Mutating a minibinder against the sulfur carrier protein TusA

The binder covers a mostly helical surface of TusA from Buchnera aphidicola subsp. Acyrthosiphon pisum, where aromatic rings, methionines and an isoleucine form a hydrophobic patch bordered by arginines and acidic residues.

The target sequence: MKKNIILNLIGLRCPEPIMIIRKTIRDMKDNEKILILSDDPATKRDIPNFCYFMEHKLLKNEIKVKPYRYLLKKGL

The starting binder, 79 residues long: SNASFNLAASFKRELKALLKNGKIDKLEELFKKVKPRVRTPSEFAIMFFIIEERGEKYGYSEKEIAEILAKFLRVIFSN

Co-folded model of the target and the binder:
Amino acid sequence: MKKNIILNLIGLRCPEPIMIIRKTIRDMKDNEKILILSDDPATKRDIPNFCYFMEHKLLKNEIKVKPYRYLLKKGL
Amino acid sequence: SNASFNLAASFKRELKALLKNGKIDKLEELFKKVKPRVRTPSEFAIMFFIIEERGEKYGYSEKEIAEILAKFLRVIFSN
């Protein structure tokens, strides 16, 4: 059974979510997945933007209700 | 929007080209071009991180990366 890394960022606000995601992903192996939880509306823009620039894959986002859930796969 | 996406793609491509070819003197112009798109602390952080990551990828020393990042900071926070 492969286990996703879970990163709980509920209560944190811009720019802290992006800073912690960066730090966590930097130590991950390629193709590892991370599930991110947040209640900061800024993450709706910032996490897709982060994935685009840093070339990670946003596999899933569930942003209709809080907490928002983002499943990322570490890419290049 | 499409315009925002095109600017992001342009920044990624130009940053790669300048760093890969050692054209550090042209980085200030690129940073000035992207400055109007750096509107929030998270947007700043993301740009900071890609500059850092690309500097590491192309073999710049920690000191050289710090100098590049200082140039970015000066551009973003200048008048």
């Amino acid at each position: 059974m492969k286990k996703n890394i879970i990163l709980n960022l509920i209560g944190l606000r811009c720019p802290e979510p992006i800073m912690i995601i960066r730090k966590t992903i930097r130590d991950m192996k390629d193709n590892e997945k991370i599930l991110i939880l947040s209640d900061d509306p800024a993450t709706k823009r910032d996490i897709p933007n982060f994935c685009y620039f840093m070339e990670h894959k946003l596999l899933k986002n569930e942003i209709k209700v809080k907490p928002y859930r983002y499943l990322l796969k570490k890419g290049l | 929007s499409n315009a925002s996406f095109n600017l992001a793609a342009s920044f990624k491509r130009e940053l790669k080209a300048l760093l890969k070819n050692g054209k550090i003197d042209k980085l200030e112009e690129l940073f000035k071009k992207v400055k109007p798109r750096v509107r929030t602390p998270s947007e700043f952080a993301i740009m900071f991180f890609i500059i850092e990551e690309r500097g590491e990828k192309y073999g710049y020393s920690e000191k050289e990366i710090a100098e590049i990042l200082a140039k970015f900071l000066r551009v973003i926070f200048s008048n």

Every complex described here is a computed model, so the outcomes too are predictions rather than measurements. Each mutant is made from, and compared with, the best binder so far, called the working design. Mutations always refer to the binder.

1. F5, in the binder's first helix, rests against target Y52. What does F5→E do? Predicted affinity is about the same, and F5 stays. The glutamate finds no lasting partner, while binder F11 picks up target F53. The ring contact at position 5 therefore seems dispensable.

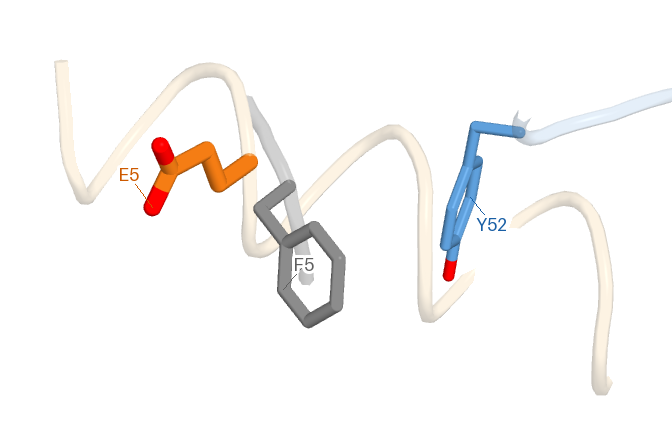
F5→E beside target Y52, with the old side chain gray, the new one orange and the target residue blue. In every panel, a dashed line is a polar contact in that particular model; the text counts only contacts that most of the models share.

2. I46, in the third helix, sits among target I18, N49, F50 and F53, while F5 touches target Y52. How does F5→I/I46→K fare? Predicted affinity falls sharply, and the pair is dropped. The binder can no longer be placed reliably on the target. Since position 5 tolerated glutamate, the likelier cause is a lysine charge in hydrophobic surroundings, though it is not tested alone.

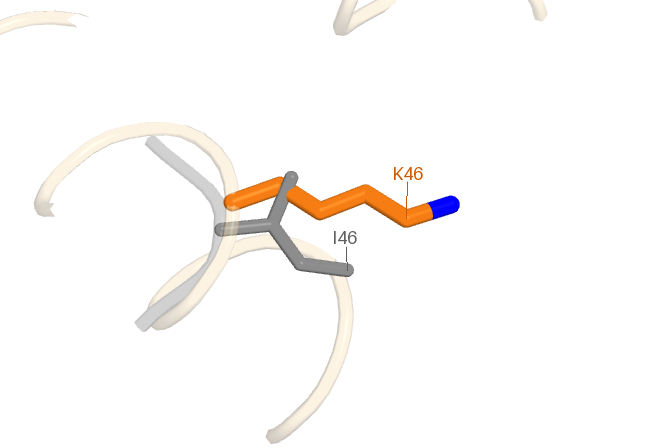
I46→K, with the earlier binder overlaid on the mutant's pose.

3. A8, in the first helix, touches target Y52 and F53. What follows from A8→W? The modelled interface is no better or worse, so alanine remains. Tryptophan keeps only F53, and binder A9 takes up Y52. Other contacts are lost, including that of binder I46 with target N49, so gains and losses may cancel.

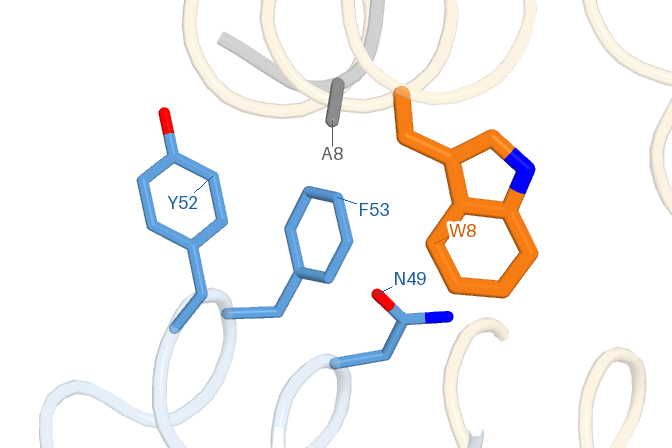
A8→W with target N49, Y52 and F53.

4. In the third helix, S42 hydrogen-bonds to target D46, and E53 lies against target M54. What is the effect of S42→A/E53→D? Predicted affinity increases, and this becomes the working design. A42 touches D46 without the hydrogen bond, while D53 keeps M54 and adds a salt bridge to target R22. Elsewhere, binder K16 pairs with target E55, and target R45 loses both a repulsive neighbour, binder R39, and a partner, binder E43. The new bridges may help, but neither mutation can be credited alone.

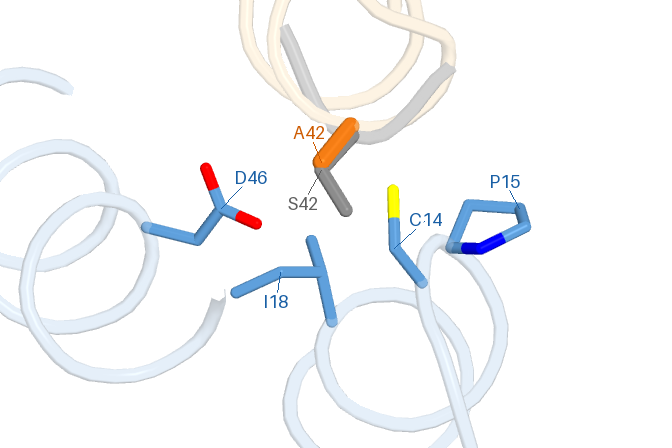
S42→A with target C14, P15, I18 and D46.

5. Binder E52, also in the third helix, forms salt bridges with target R22 and R26. What happens with E52→Y? The modelled interface deteriorates, and glutamate is retained. Tyrosine only grazes R22, and both bridges disappear. These two arginines probably need a negative charge opposite them, which a neutral ring cannot supply.

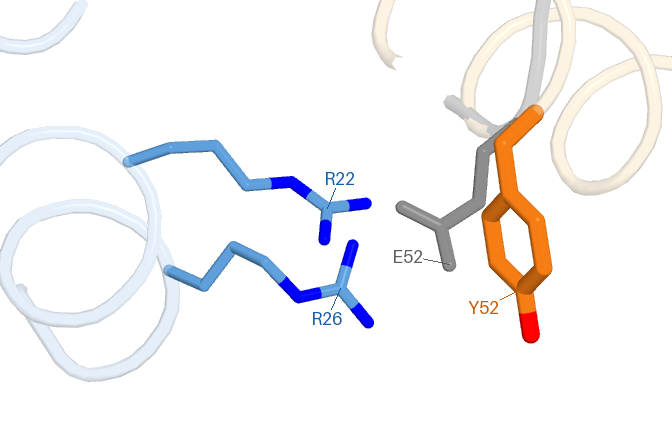
E52→Y with target R22 and R26.

6. F49, in the third helix, contacts target I18, M19, R22 and M54, and D53 shares the last two. Where does F49→L/D53→Q leave predicted affinity? It stays roughly level, and the working design stands. Leucine trades I18 for target F50, while glutamine gives up the R22 bridge and hydrogen-bonds to the backbone of M54. Each replacement plausibly does enough of the old job, although opposing effects could be hidden in the pair.

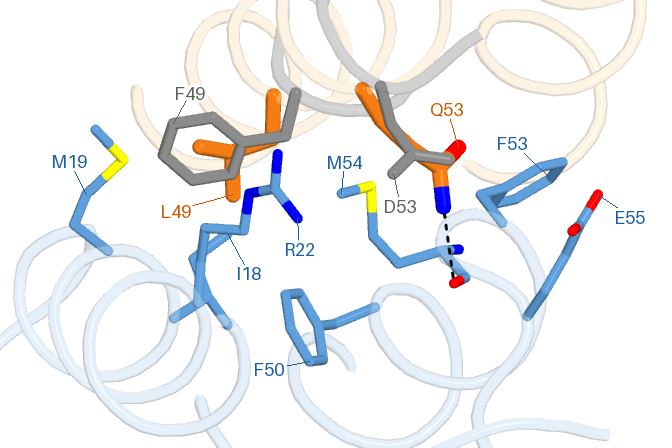
F49→L/D53→Q with target I18, M19, R22, F50 and M54.

7. Binder E52 pairs with target R22 and R26, and D53 pairs with R22 while touching target M54. What comes of E52→Q/D53→Y? Predicted affinity decreases, so both acids stay. Q52 hydrogen-bonds to R22, and Y53 lies against target M54 and E55, hydrogen-bonding to the latter. Neutral hydrogen bonds seem a poor exchange for the salt bridges, in line with mutant 5.

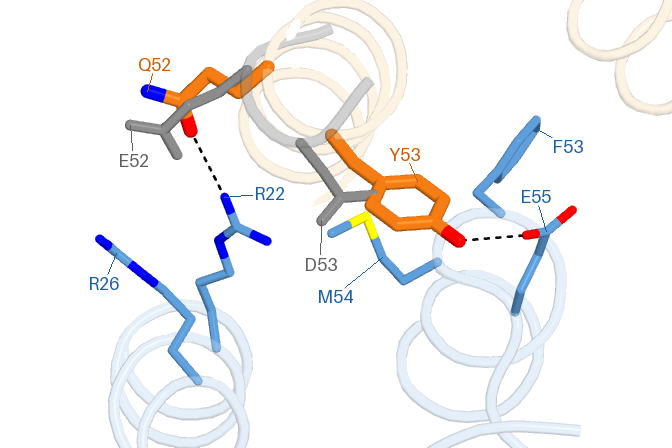
E52→Q/D53→Y with target R22, R26, F53, M54 and E55.

8. K12, in the first helix, touches target Y52 and F53, hydrogen-bonds to the Y52 backbone and pairs with target E55. How does the model respond to K12→M? Predicted affinity hardly moves, and lysine is kept. Methionine holds only F53, but binder K57 now bridges to E55, and binder R54 bonds to the F53 backbone. These residues may make up for the lost polar contacts.

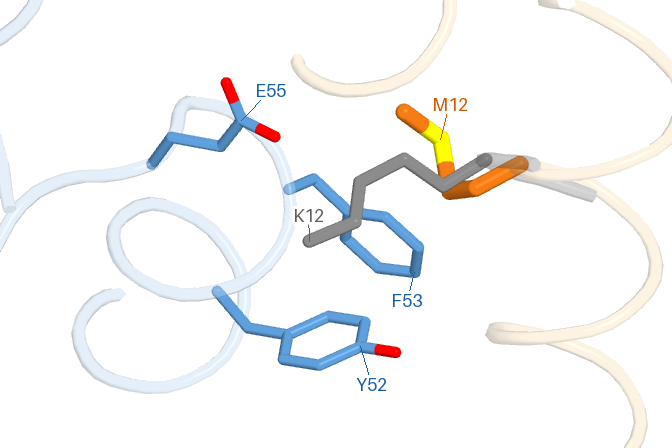
K12→M with target Y52, F53 and E55.

9. P41, early in the third helix, touches target loop residues C14 and P15, while R54, further along, forms a salt bridge with target E55. What does P41→A/R54→E bring? The modelled interface improves greatly, and both mutations enter the working design. A41 touches only P15, and E54 sits near the like-charged E55, so the local contacts do not explain the gain. The first helix also changes its hold: binder F5 and A9 reach target F53, and K12 moves its backbone hydrogen bond to that residue. A better overall seating is possible, but the share of each mutation is unknown.

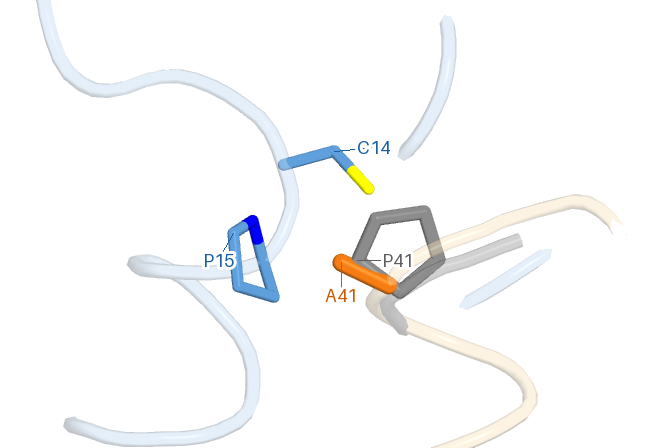
P41→A with target C14 and P15.

10. Binder F5 now touches target Y52 and F53, while K12 bonds to the F53 backbone and pairs with target E55. What results from F5→Y/K12→Y? Predicted affinity falls steeply, and neither mutation is kept. The model gives no trustworthy arrangement from which to read contacts. Position 12 accepted a flexible methionine earlier, so a bulky ring there may be the difficulty, but this pair cannot settle it.

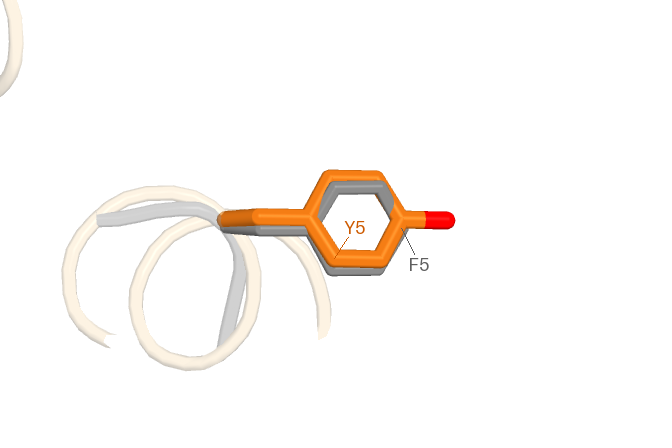
F5→Y, with the earlier binder superimposed on the mutant's pose.

11. Binder A8 at this stage touches only target F53. What does A8→L change? Predicted affinity rises slightly, and leucine is carried forward. It reaches target N49 as well as F53, while binder I46 shifts from target F53 to F50. Leucine may fill this space a little better than alanine, making an N49 contact that tryptophan did not make in mutant 3.

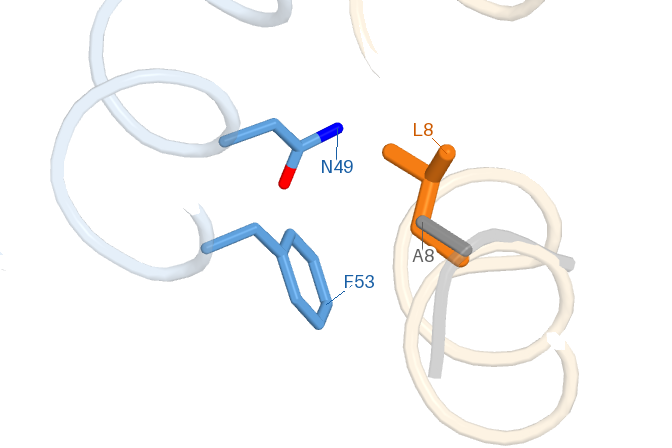
A8→L with target N49 and F53.

12. Binder A42 lies against target I18 and D46, whereas A70, in the fourth helix, has no regular target partner. How does A42→S/A70→S compare? The modelled interface is about as good as before, and the working design stands. S42 keeps both contacts and restores the hydrogen bond to D46, while S70 stays out of the interface. That bond seems to add little, perhaps because both partners must give up water to form it.

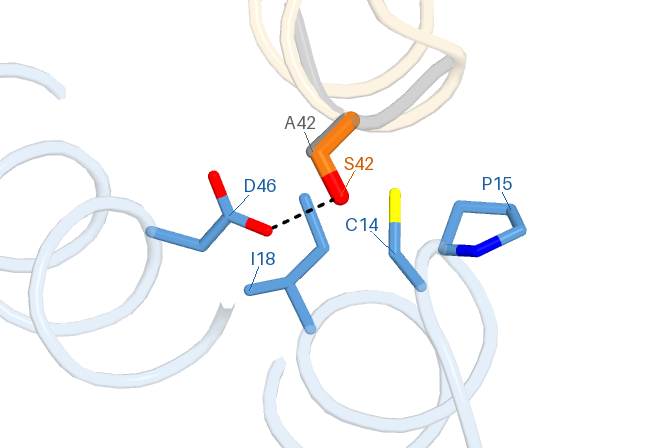
A42→S with target C14, P15, I18 and D46.

13. Binder F49 now nestles among target I18, M19, R22, F50 and M54. What is the outcome of F49→D? The modelled interface deteriorates badly, and phenylalanine stays. Aspartate bridges to R22 and still touches M54, but loses I18, M19 and F50. Binder E52 and D53 also lose their own bridges to R22. With leucine tolerated in mutant 6, hydrophobic bulk appears to be what this position needs.

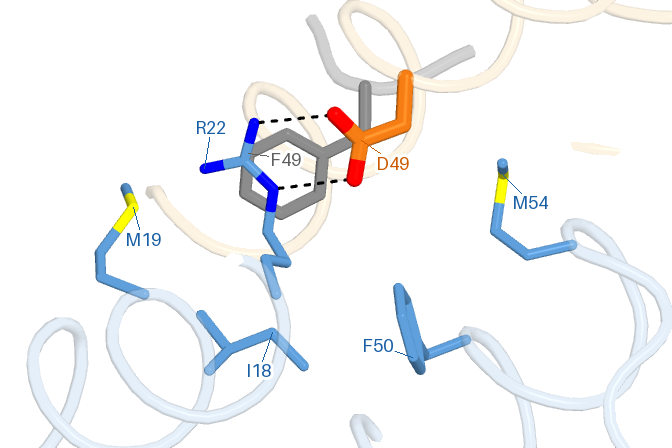
F49→D with target I18, M19, R22, F50 and M54.

14. Binder A42 touches target I18 and D46, and A66, in the fourth helix, makes no stable contact. What about A42→S/A66→R? Predicted affinity is essentially unchanged, so both alanines remain. Serine again hydrogen-bonds to D46, and the arginine finds no partner on the target. Either small side chain seems to suit position 42.

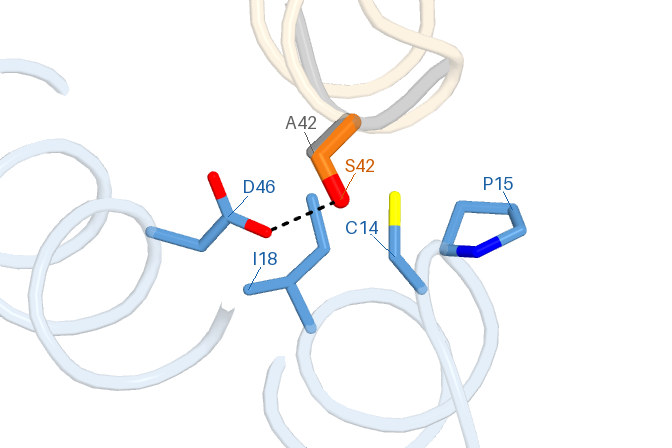
A42→S beside target C14, P15, I18 and D46.

15. In the first helix, S4 touches target R45, and L8 touches target N49 and F53. What does S4→H/L8→V do? Predicted affinity decreases, and the mutant is set aside. Histidine still meets R45, but the shorter valine loses N49. That fits the reading of mutant 11, and valine is also less suited to helices, though the histidine may contribute.

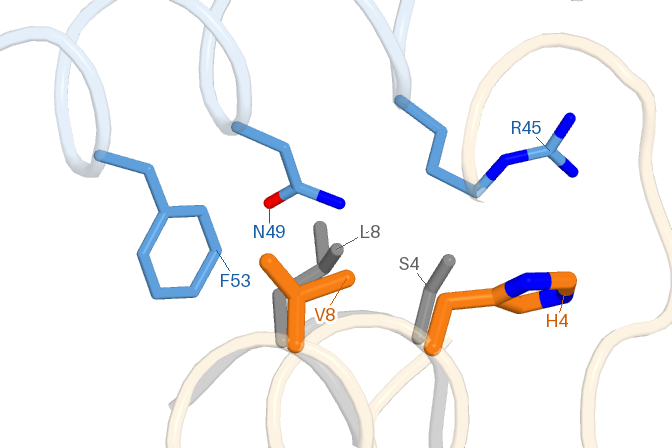
S4→H/L8→V with target R45, N49 and F53.

16. D25 and P36, in the binder's second helix, have no persistent contact with the target. How does D25→E/P36→K turn out? Predicted affinity holds about steady, and neither mutation is adopted. The new residues do not engage the target either, which probably explains the result.

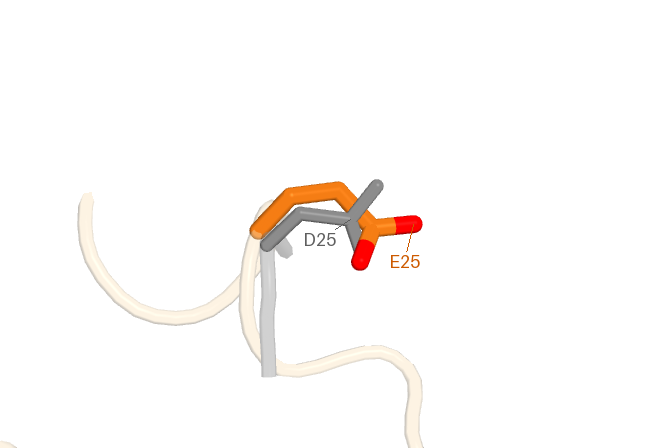
D25→E, with no target residue near enough to show.

17. E62, in the fourth helix, and N79, at the end of the binder chain, also lack target partners. What follows from E62→K/N79→Q? The modelled interface is much the same, and the working design is retained. Both replacements remain outside the interface, where even a charge reversal apparently matters little.

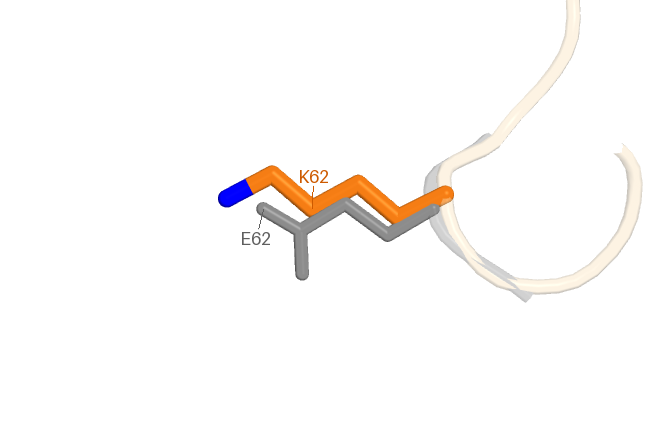
E62→K, with no target residue within drawing range.

18. Binder F5 rests against target Y52 and F53. What does F5→Y do alone? Predicted affinity shows no clear change, so phenylalanine stays. Tyrosine preserves both contacts and adds a hydrogen bond to Y52. This points to K12→Y, alone or in combination, as the trouble in mutant 10, although position 8 has changed since then.

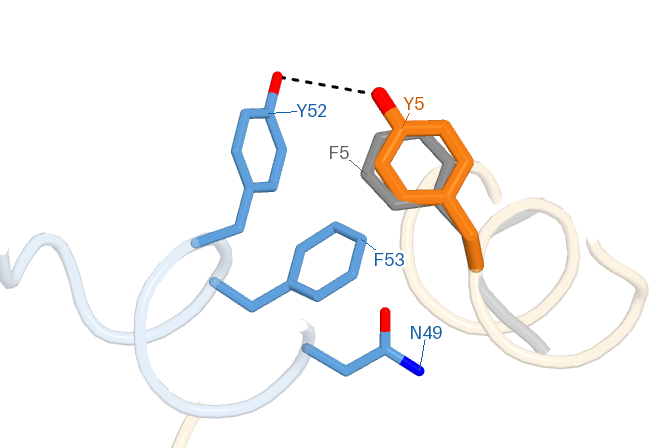
F5→Y with target N49, Y52 and F53.

The best design overall is mutant 11, which carries A8→L/P41→A/S42→A/E53→D/R54→E. Its predicted affinity is far above that of the start, and its interface is modelled with confidence.

Its sequence: SNASFNLLASFKRELKALLKNGKIDKLEELFKKVKPRVRTAAEFAIMFFIIEDEGEKYGYSEKEIAEILAKFLRVIFSN

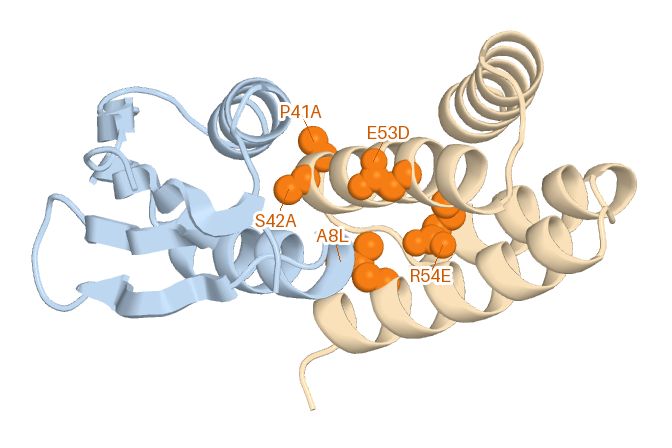
The whole final complex, with the target pale blue, the binder pale orange and the side chains that differ from the start as orange spheres.

The predictions favor a binder whose third helix lays hydrophobic side chains at positions 46, 49 and 50 across target I18, M19, F50, F53 and M54. Beside them, an acid at binder position 52 should face target R22 and R26. Aspartate at 53 can join it, though glutamine is tolerated there alongside L49. Binder position 42 takes alanine or serine, and A41 with E54 is strongly favored as a pair, for reasons the contacts leave open.

On the first helix, which covers target N49, Y52 and F53, the models slightly prefer leucine at position 8, accept lysine or methionine at 12, and allow varied side chains at 5. The mutations tried in the second and fourth helices make little difference. What the predictions advise against is a charge at binder position 49 and probably at 46, loss of the acid at 52, and, less certainly, an aromatic ring at 12.